User: The target is an anti-sigma factor antagonist from Deferribacterales, and the binder is a nanobody.
Target sequence, possibly one domain of the protein: MWEYKNEGGITTVITPPKSINYDTLEDFRKLVRELAESGCVKAVINMNRTIYIDSSGLGTLVKAAADLRHSGGDLRLAAVSPGITDILRITSLHKVLKVYKDTESALKSYG
Starting nanobody, numbered straight along the chain shown: EVQLVESGGGLVQPGGSLRLSCVGSGRLNEILAIGWYRQAPGQEPEFLARIIVGGLLDYADSVKGRFTISRDLAKSTVYLQMDYLKPEDTAVYYCNALLTTRLSHAWGQGTQVTVSS

Predicted structure:
């Protein structure tokens, strides 16, 4: 289950399930669309419970980041596991997705 | 499992062009990145280009401007368009996929490209 909480103004913390895969990604796409339409365009993805992500999940995060950037915001990752960090590095997606140690750091990055 | 089959190699004159194809089958949702390497006799394999999940393209500096990677999702096929070929492009060209499972790789059998007068 994807959970989310507004952290004030236009910033939202989103918490994915244990596994980010094809079956649950439509809920996330809908959420990002709703956030963009409402002007809540600064997102933090709290990955502290996430241990698995497939190619569909990664592609969706990259697209969501691009979409939010076009709306003047961003999508930033926090608390990413070592295994998923390795995936980001070997795919060079760490050059496209900003990653922070924890949600506090990611929230502060928005200023 | 993911299987990759290359085609399109052959003999071409310097300055010519070739288009390589890589058809994928199997568990394609496991693919994080797919692209091309080449290996000339007595040399280490050289990365050329890849498409990363999310649509990002990555090229080796040595081939920027001459090689173009593209994808036809309906045909599960990745292409490498090679223009302005030089004798030093002579090599076996391999399709390679990086997979989510154990960050392992699937390799094709390779296709020979020979650039010679």
């Amino acid at each position: 289950m994807w959970e989310y909480k507004n952290e004030g103004g236009i910033t939202t913390v989103i918490t994915p399930p244990k596994s980010i895969n094809y079956d649950t990604l439509e809920d996330f796409r809908k959420l990002v669309r709703e956030l963009a339409e409402s002007g809540c365009v600064k997102a933090v993805i709290n990955m502290n419970r996430t241990i698995y992500i497939d190619s569909s999940g990664l592609g969706t995060l990259v697209k969501a980041a691009a979409d939010l950037r076009h709306s003047g915001g961003d999508l930033r990752l926090a608390a990413v596991s070592p295994g998923i960090t390795d995936i980001l590095r070997i795919t060079s997606l760490h050059k496209v997705l900003k990653v922070y140690k924890d949600t506090e750091s990611a929230l502060k990055s928005y200023g | 499992e993911v299987q990759l089959v290359e085609s399109g190699g052959g003999l071409v004159q310097p300055g010519g062009s070739l288009r390589l194809s890589c058809v994928g089958s199997g568990r394609l949702n496991e693919i994080l990145a797919i692209g091309w390497y080449r290996q000339a006799p007595g040399q280490e394999p050289e990365f050329l280009a890849r498409i990363i999940v999310g649509g990002l393209l990555d090229y080796a500096d040595s081939v920027k401007g001459r090689f173009t990677i593209s994808r036809d999702l309906a045909k599960s096929t990745v292409y490498l368009q090679m223009d302005y070929l030089k004798p030093e492009d002579t090599a076996v060209y391999y399709c390679n996929a990086l997979l989510t499972t154990r960050l392992s790789h699937a390799w094709g059998q390779g296709t020979q490209v020979t650039v010679s007068s």
All structures and binding outcomes discussed here come from computation; none has been measured in a laboratory. The first trial makes one mutation to the starting design, I to W at position 52, in the second CDR loop. How does it fare?

Advisor: It is expected to be a weaker binder, so the starting design remains the current lead. The contacts can't say why, because neither I52 nor W52 is placed reliably against the target in the models. The mutation swaps a mid-sized greasy side chain for a much larger aromatic one, and that extra bulk may be hard to fit. This is an inference from size alone.

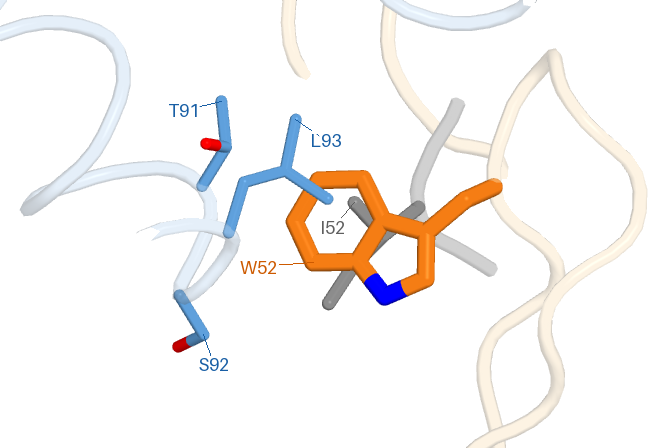
I to W at position 52, with the old side chain in gray, the new one in orange and the target's T91, S92 and L93 in blue. In every panel, a dashed line is a polar contact in that particular model; some don't hold up in repeat predictions, and the text doesn't count them.

User: The next trial stays in the second CDR loop, with G to D at position 54. What does the calculation say?

Advisor: It disfavors the mutation, and G54 stays. Again there is no trustworthy placement before or after, so no contact explains the result. Glycine has no side chain, while aspartate brings both bulk and a negative charge. Either could be unwelcome here, but the models don't show which.

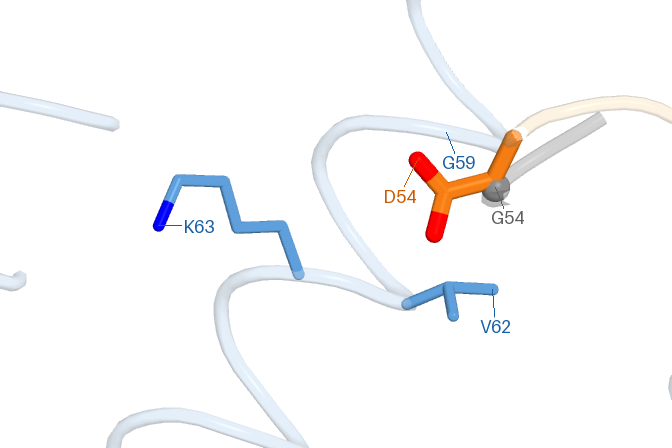
G to D at position 54, shown with target residues G59, V62 and K63.

User: Now D to E at position 58, at the far end of the same loop. The charge stays and the side chain gets longer. Better or worse?

Advisor: This one is computed to be favorable, and it becomes the current lead. D58 has no dependable position in the starting model, whereas E58 forms a hydrogen bond to the target's S92. Both residues are acidic, so charge alone doesn't separate them. The likelier reason is length: glutamate may simply reach S92 more easily.

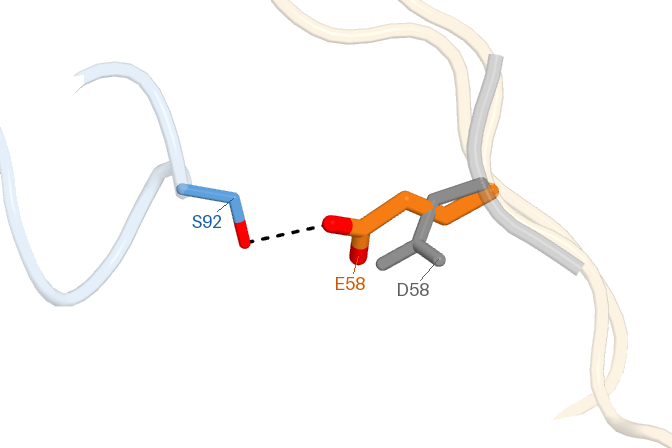
D to E at position 58, shown with the target's S92.

User: With E58 in place, the next trial turns to the first CDR loop: A to S at position 33. What comes of it?

Advisor: The prediction is a weaker binder, and the current lead keeps A33. That alanine has no lasting contact with the target, and S33 isn't placed with any confidence. The mutation adds a small polar group where there was only a methyl, but the contacts leave the result unexplained.

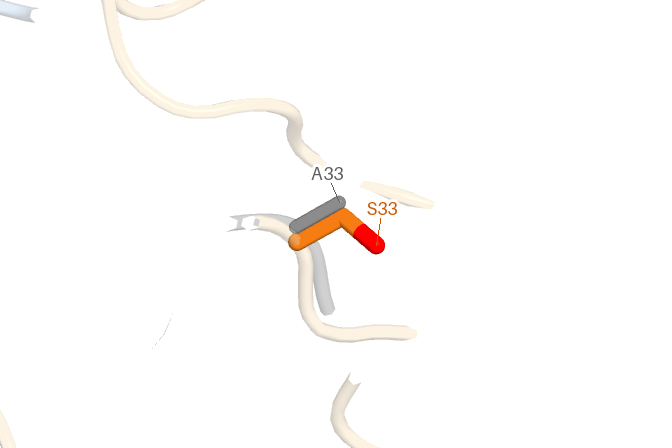
A to S at position 33, where no target residue is close enough to be drawn.

User: The next trial makes two mutations at once: N to D at position 29, in the first CDR loop, and L to W at position 103, in the third. What is the outcome for the pair?

Advisor: The pair is strongly disfavored by the calculation, so neither is carried forward. In the current lead, N29 uses its backbone to hydrogen-bond with S55 of the target, and L103 rests against D86 and I90. With both mutations made, neither position has a reliable placement. Tryptophan is much bulkier than leucine, which may be a problem beside I90, but the two changes were made together and the blame can't be divided between them.

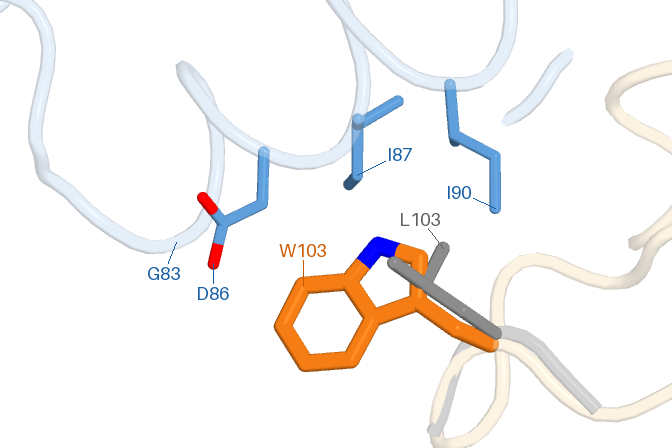
L to W at position 103, with the variant laid onto the earlier design's pose beside target residues G83, D86, I87 and I90.

User: Back to position 58, this time E to S. Serine can also hydrogen-bond. Does it do the job?

Advisor: No: E58S is expected to be a much weaker binder, and E58 stays in the current lead. The glutamate's hydrogen bond to S92 has no dependable replacement in the model with S58. Serine is polar, but it is shorter and carries no charge. Taken with the earlier gain from D to E, this suggests that reach matters at position 58, though the loss of charge may contribute too.

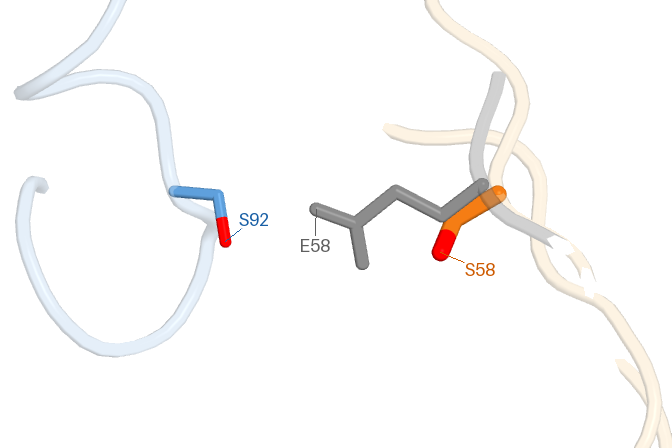
E to S at position 58, shown with the target's S92.

User: Another double trial: G to N at position 54 in the second CDR loop, and T to I at position 100 in the third. How does the pair do?

Advisor: It is computed to be very unfavorable, and the current lead is unchanged. Before the mutations, G54 makes only slight contact with G59 and V62, while T100 lies against the target's Y52. Afterwards neither N54 nor I100 is positioned with confidence. One possible factor is that isoleucine gives up threonine's polar group, and another is that asparagine adds bulk at a glycine. Since the two were tested together, neither can be singled out.

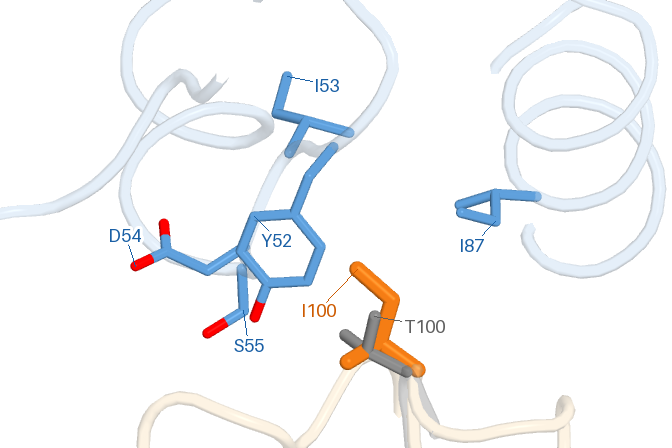
T to I at position 100, shown with target residues Y52, I53, D54, S55 and I87.

User: Position 100 again, now alone, with T to Q. What does a longer polar side chain do?

Advisor: It is favored by the calculation, and Q100 joins E58 in the current lead. Where T100 only rested against Y52, the side chain of Q100 hydrogen-bonds to the backbone of I53 and S55 and also lies against D54. Glutamine is longer than threonine and has an amide at its tip, which probably lets it reach polar backbone groups in this target loop.

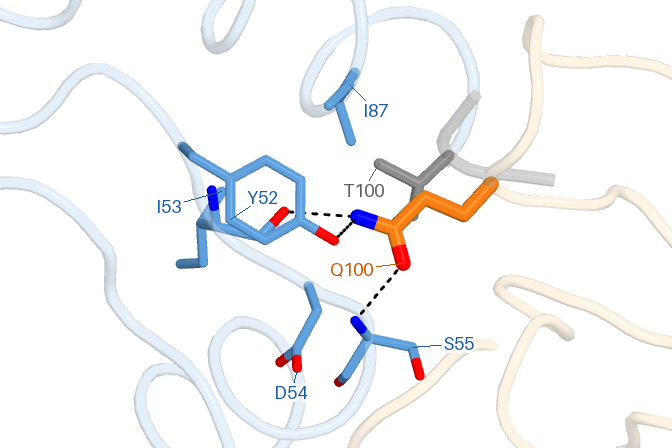
T to Q at position 100, shown with target residues Y52, I53, D54, S55 and I87.

User: Next, L to F at position 103 in the third CDR loop. It's a larger greasy side chain next to I90. Does that help?

Advisor: The calculation says quite the opposite: this is expected to be a far weaker binder, and L103 stays. The result is instructive because F103 actually touches more of the target, meeting D86 and I87 as well as I90, and Q100 gains contact with I87. Elsewhere, though, L32 loses its contact with S55 and R50 loses its hydrogen bond to S92. A plausible reading is that the bulkier ring disturbs the surrounding fit, so that local gains are paid for at a distance.

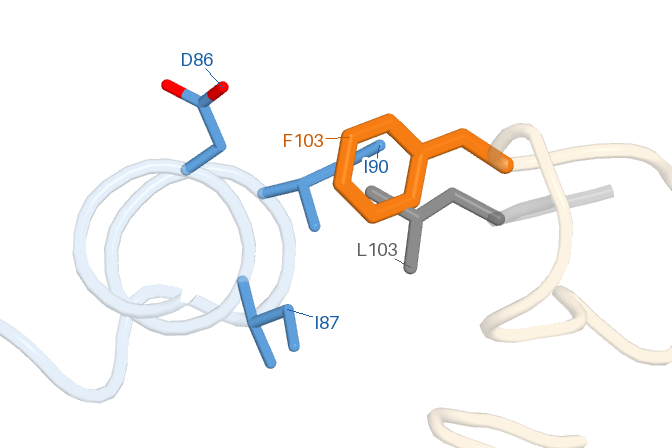
L to F at position 103, shown with target residues D86, I87 and I90.

User: The next trial pairs I to T at position 31, in the first CDR loop, with G to I at position 55, in the second. What happens?

Advisor: The pair is predicted to bind far better, and both mutations enter the current lead, which now carries T31, I55, E58 and Q100. I31 had only a slight contact with S55, whereas T31 hydrogen-bonds to S55 through its backbone. G55 had no steady contact, whereas I55 covers G59 and V62. Nearby, V53 gains contact with G59 and L93, while N29 gives up its backbone hydrogen bond to S55. Greasy isoleucine beside V62 is a sensible match, but no trial separates the two mutations, so the gain belongs to the pair.

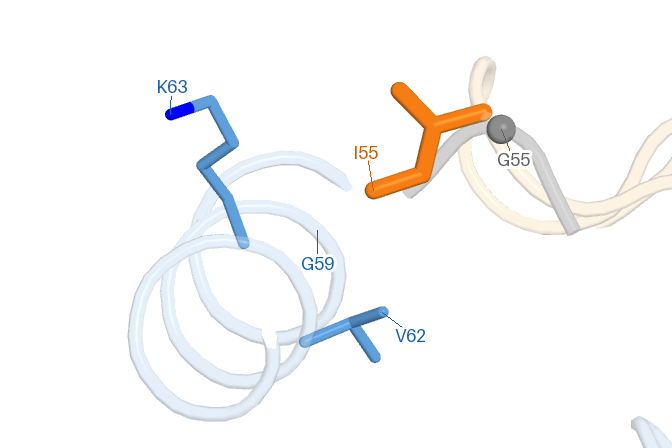
G to I at position 55, shown with target residues G59, V62 and K63.

User: From that design, L to I at position 32 in the first CDR loop. The two side chains have the same atoms in a different arrangement. Does it matter?

Advisor: Apparently a great deal: the mutation is computed to be highly unfavorable, and L32 is kept. L32 sits against S55, I87 and T91. I32 still meets S55 and T91 but no longer touches I87, and the backbone hydrogen bond from T31 to S55 disappears as well. Size and greasiness are nearly the same, so the branching of the side chain is the likely difference.

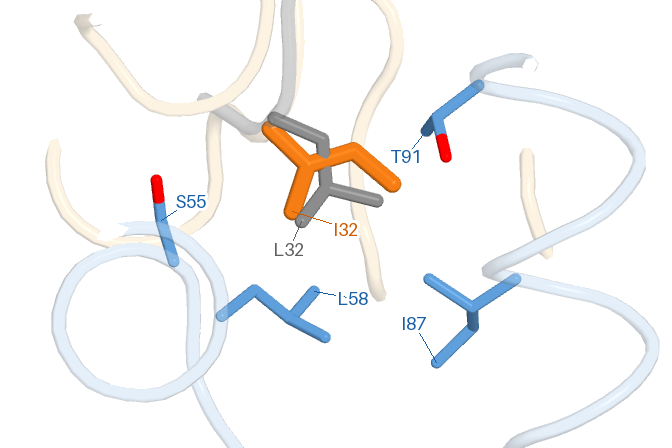
L to I at position 32, shown with target residues S55, L58, I87 and T91.

User: Now two mutations in the second CDR loop: V to Q at position 53 and L to V at position 56. What is the result?

Advisor: Together they are expected to make a much weaker binder, and the current lead stands. V53 rests against L58, G59 and L93, and L56 against V62, so both belong to a greasy patch facing a greasy part of the target. In the variant, neither Q53 nor V56 has a trustworthy position. Polar glutamine seems a poor match for L58 and L93, and valine offers less surface than leucine, but the share of each in the loss is unknown.

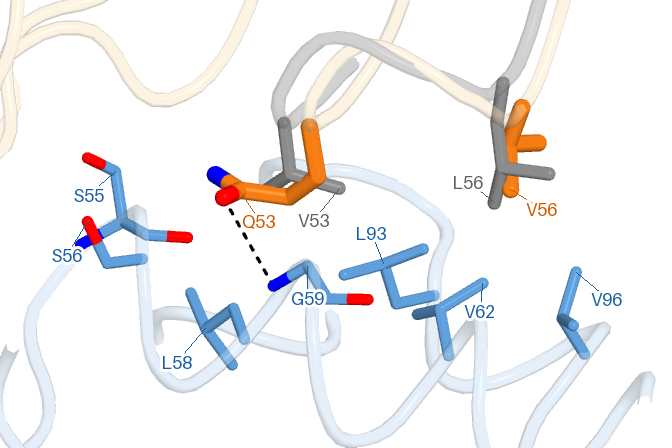
V to Q at position 53 and L to V at position 56, shown with target residues S55, S56, L58, G59, V62, L93 and V96.

User: Back to position 100 for Q to E, which adds a negative charge at almost the same size. Any effect?

Advisor: The calculation sees essentially no difference, so Q100 remains. The contacts do shift. In the current lead, Q100 lies against Y52 and its side chain hydrogen-bonds to the backbone of I53. E100 instead lies against D54 and hydrogen-bonds to S55, including its backbone, while I55 loses contact with V62. Both side chains are long and able to hydrogen-bond, which may be why the exchange comes out even.

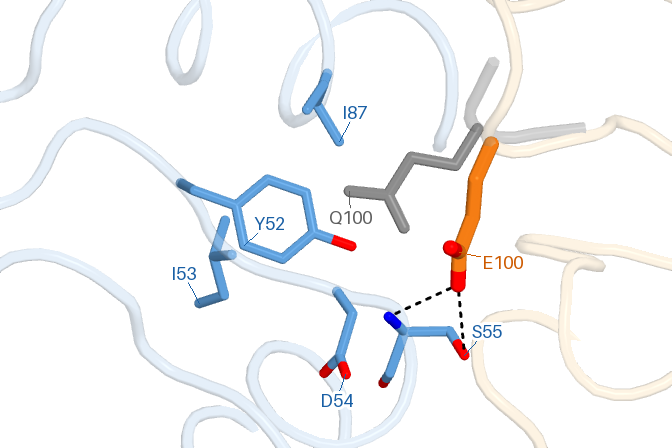
Q to E at position 100, shown with target residues Y52, I53, D54, S55 and I87.

User: Position 32 once more, with L to D. What does the calculation make of it?

Advisor: It strongly disfavors this mutation, and L32 stays. The leucine's contacts with S55, I87 and T91 have no dependable counterpart, as D32 isn't confidently placed. A charged side chain is a poor replacement for a greasy one next to I87, which is probably enough to account for the loss.

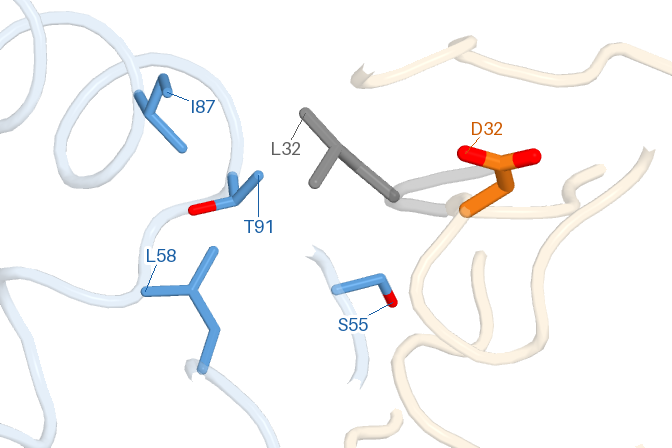
L to D at position 32, with the variant laid onto the earlier design's pose beside target residues S55, L58, I87 and T91.

User: Next, L to M at position 98 in the third CDR loop. Both are greasy and of similar size. Is that a safe exchange?

Advisor: Not by this prediction, which makes it a far weaker binder; L98 is retained. M98 keeps the leucine's contact with I90, and I55 even gains one with K63. The visible damage is at the binder's R50, which loses its hydrogen bonds to S92 and to the backbone of I90, along with its contact with T91. Methionine's longer, more flexible chain may upset R50, though the models show only that the losses accompany the mutation.

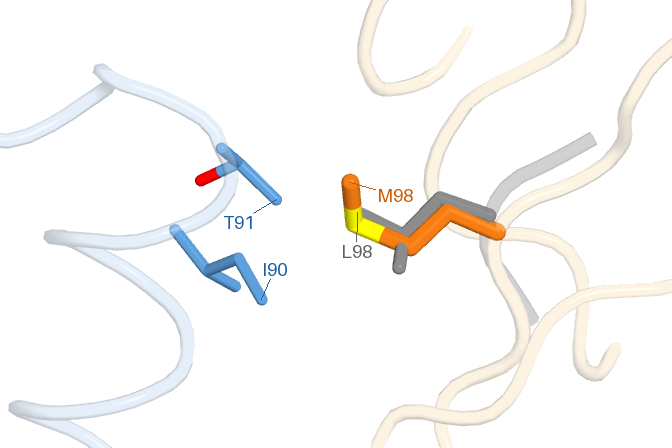
L to M at position 98, shown with target residues I90 and T91.

User: Another try at position 32: L to H. It's polar, but also aromatic. How does it compare?

Advisor: It is expected to be a weaker binder, and the current lead keeps L32. H32 holds on to S55, I87 and T91 and adds D54, so its own contacts don't explain the loss. Around it, V53 loses L93, while Q100 swaps its contacts with Y52 and the I53 backbone for a hydrogen bond to the backbone of S55. Histidine's polarity may make it a less comfortable neighbor for I87 than leucine.

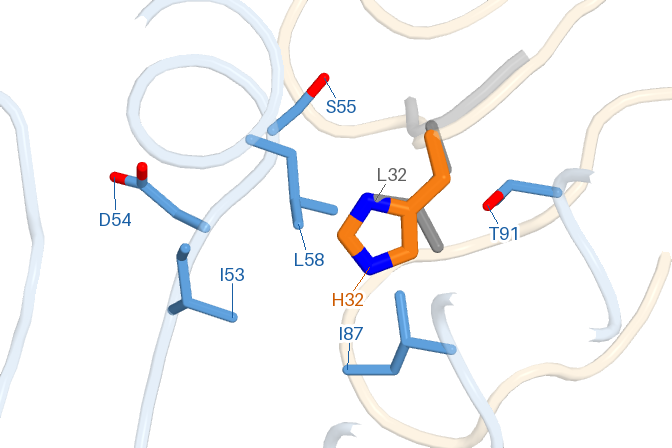
L to H at position 32, shown with target residues I53, D54, S55, L58, I87 and T91.

User: And R to G at position 102, in the third CDR loop?

Advisor: The predicted binding is about the same, so R102 stays in the current lead. Neither residue has a steady contact with the target. Removing a large, charged side chain with so little effect suggests that it does no important work at this interface.

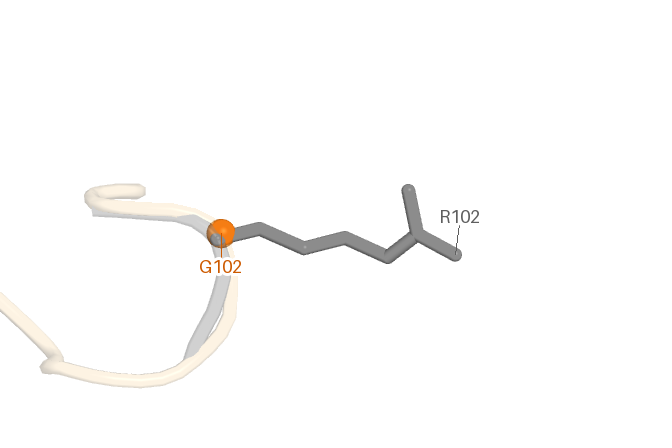
R to G at position 102, where no target residue is close enough to be drawn.

User: That was the last trial. Which design comes out on top?

Advisor: The overall best is the starting nanobody with four mutations: I31T, G55I, D58E and T100Q. It is predicted to bind far better than the start, though its modelled interface is only moderately confident.
Final design: EVQLVESGGGLVQPGGSLRLSCVGSGRLNETLAIGWYRQAPGQEPEFLARIIVGILLEYADSVKGRFTISRDLAKSTVYLQMDYLKPEDTAVYYCNALLQTRLSHAWGQGTQVTVSS

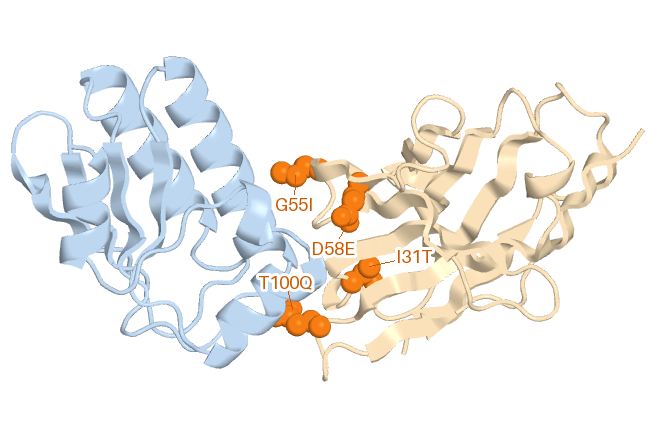
The whole final complex, with the target in pale blue, the binder in pale orange and the side chains that differ from the start as orange spheres.

User: So what does this target want from a binder?

Advisor: The predictions favor a greasy core with a few well-placed polar contacts around it. In the final model, I52, V53, I55 and L56 cover a patch formed by L58, G59, V62, T91 and L93, while L32, L98 and L103 sit around I87 and I90. These positions call for greasy side chains of the right shape, not simply the largest ones. At position 32, I, D and H all do worse than L. At 98, M does much worse, and at 103 so does F. W at 52 is also disfavored, though it was tried only on the starting design.

The polar work falls to fewer residues. Position 100 favors a long side chain that can hydrogen-bond, Q or E, near Y52 to S55. Position 58 favors E over D or S, although its bond to S92 is not among the final model's contacts. R50 was never varied, but it hydrogen-bonds to S92 and the I90 backbone, and it loses contacts in two of the strongly disfavored variants, so it looks worth protecting.

Some lessons stay tentative. T31 and I55 were tested only together, as were Q53 and V56, and W103 was tried only alongside D29. G54 is best left alone: D is disfavored there, and N fared badly in company with I100. A33 also looks better unchanged, for reasons the contacts don't reveal, while position 102 seems free to vary. Above all, the predictions advise against adding bulk or charge to the greasy core, and against judging a mutation only by the contacts it gains itself.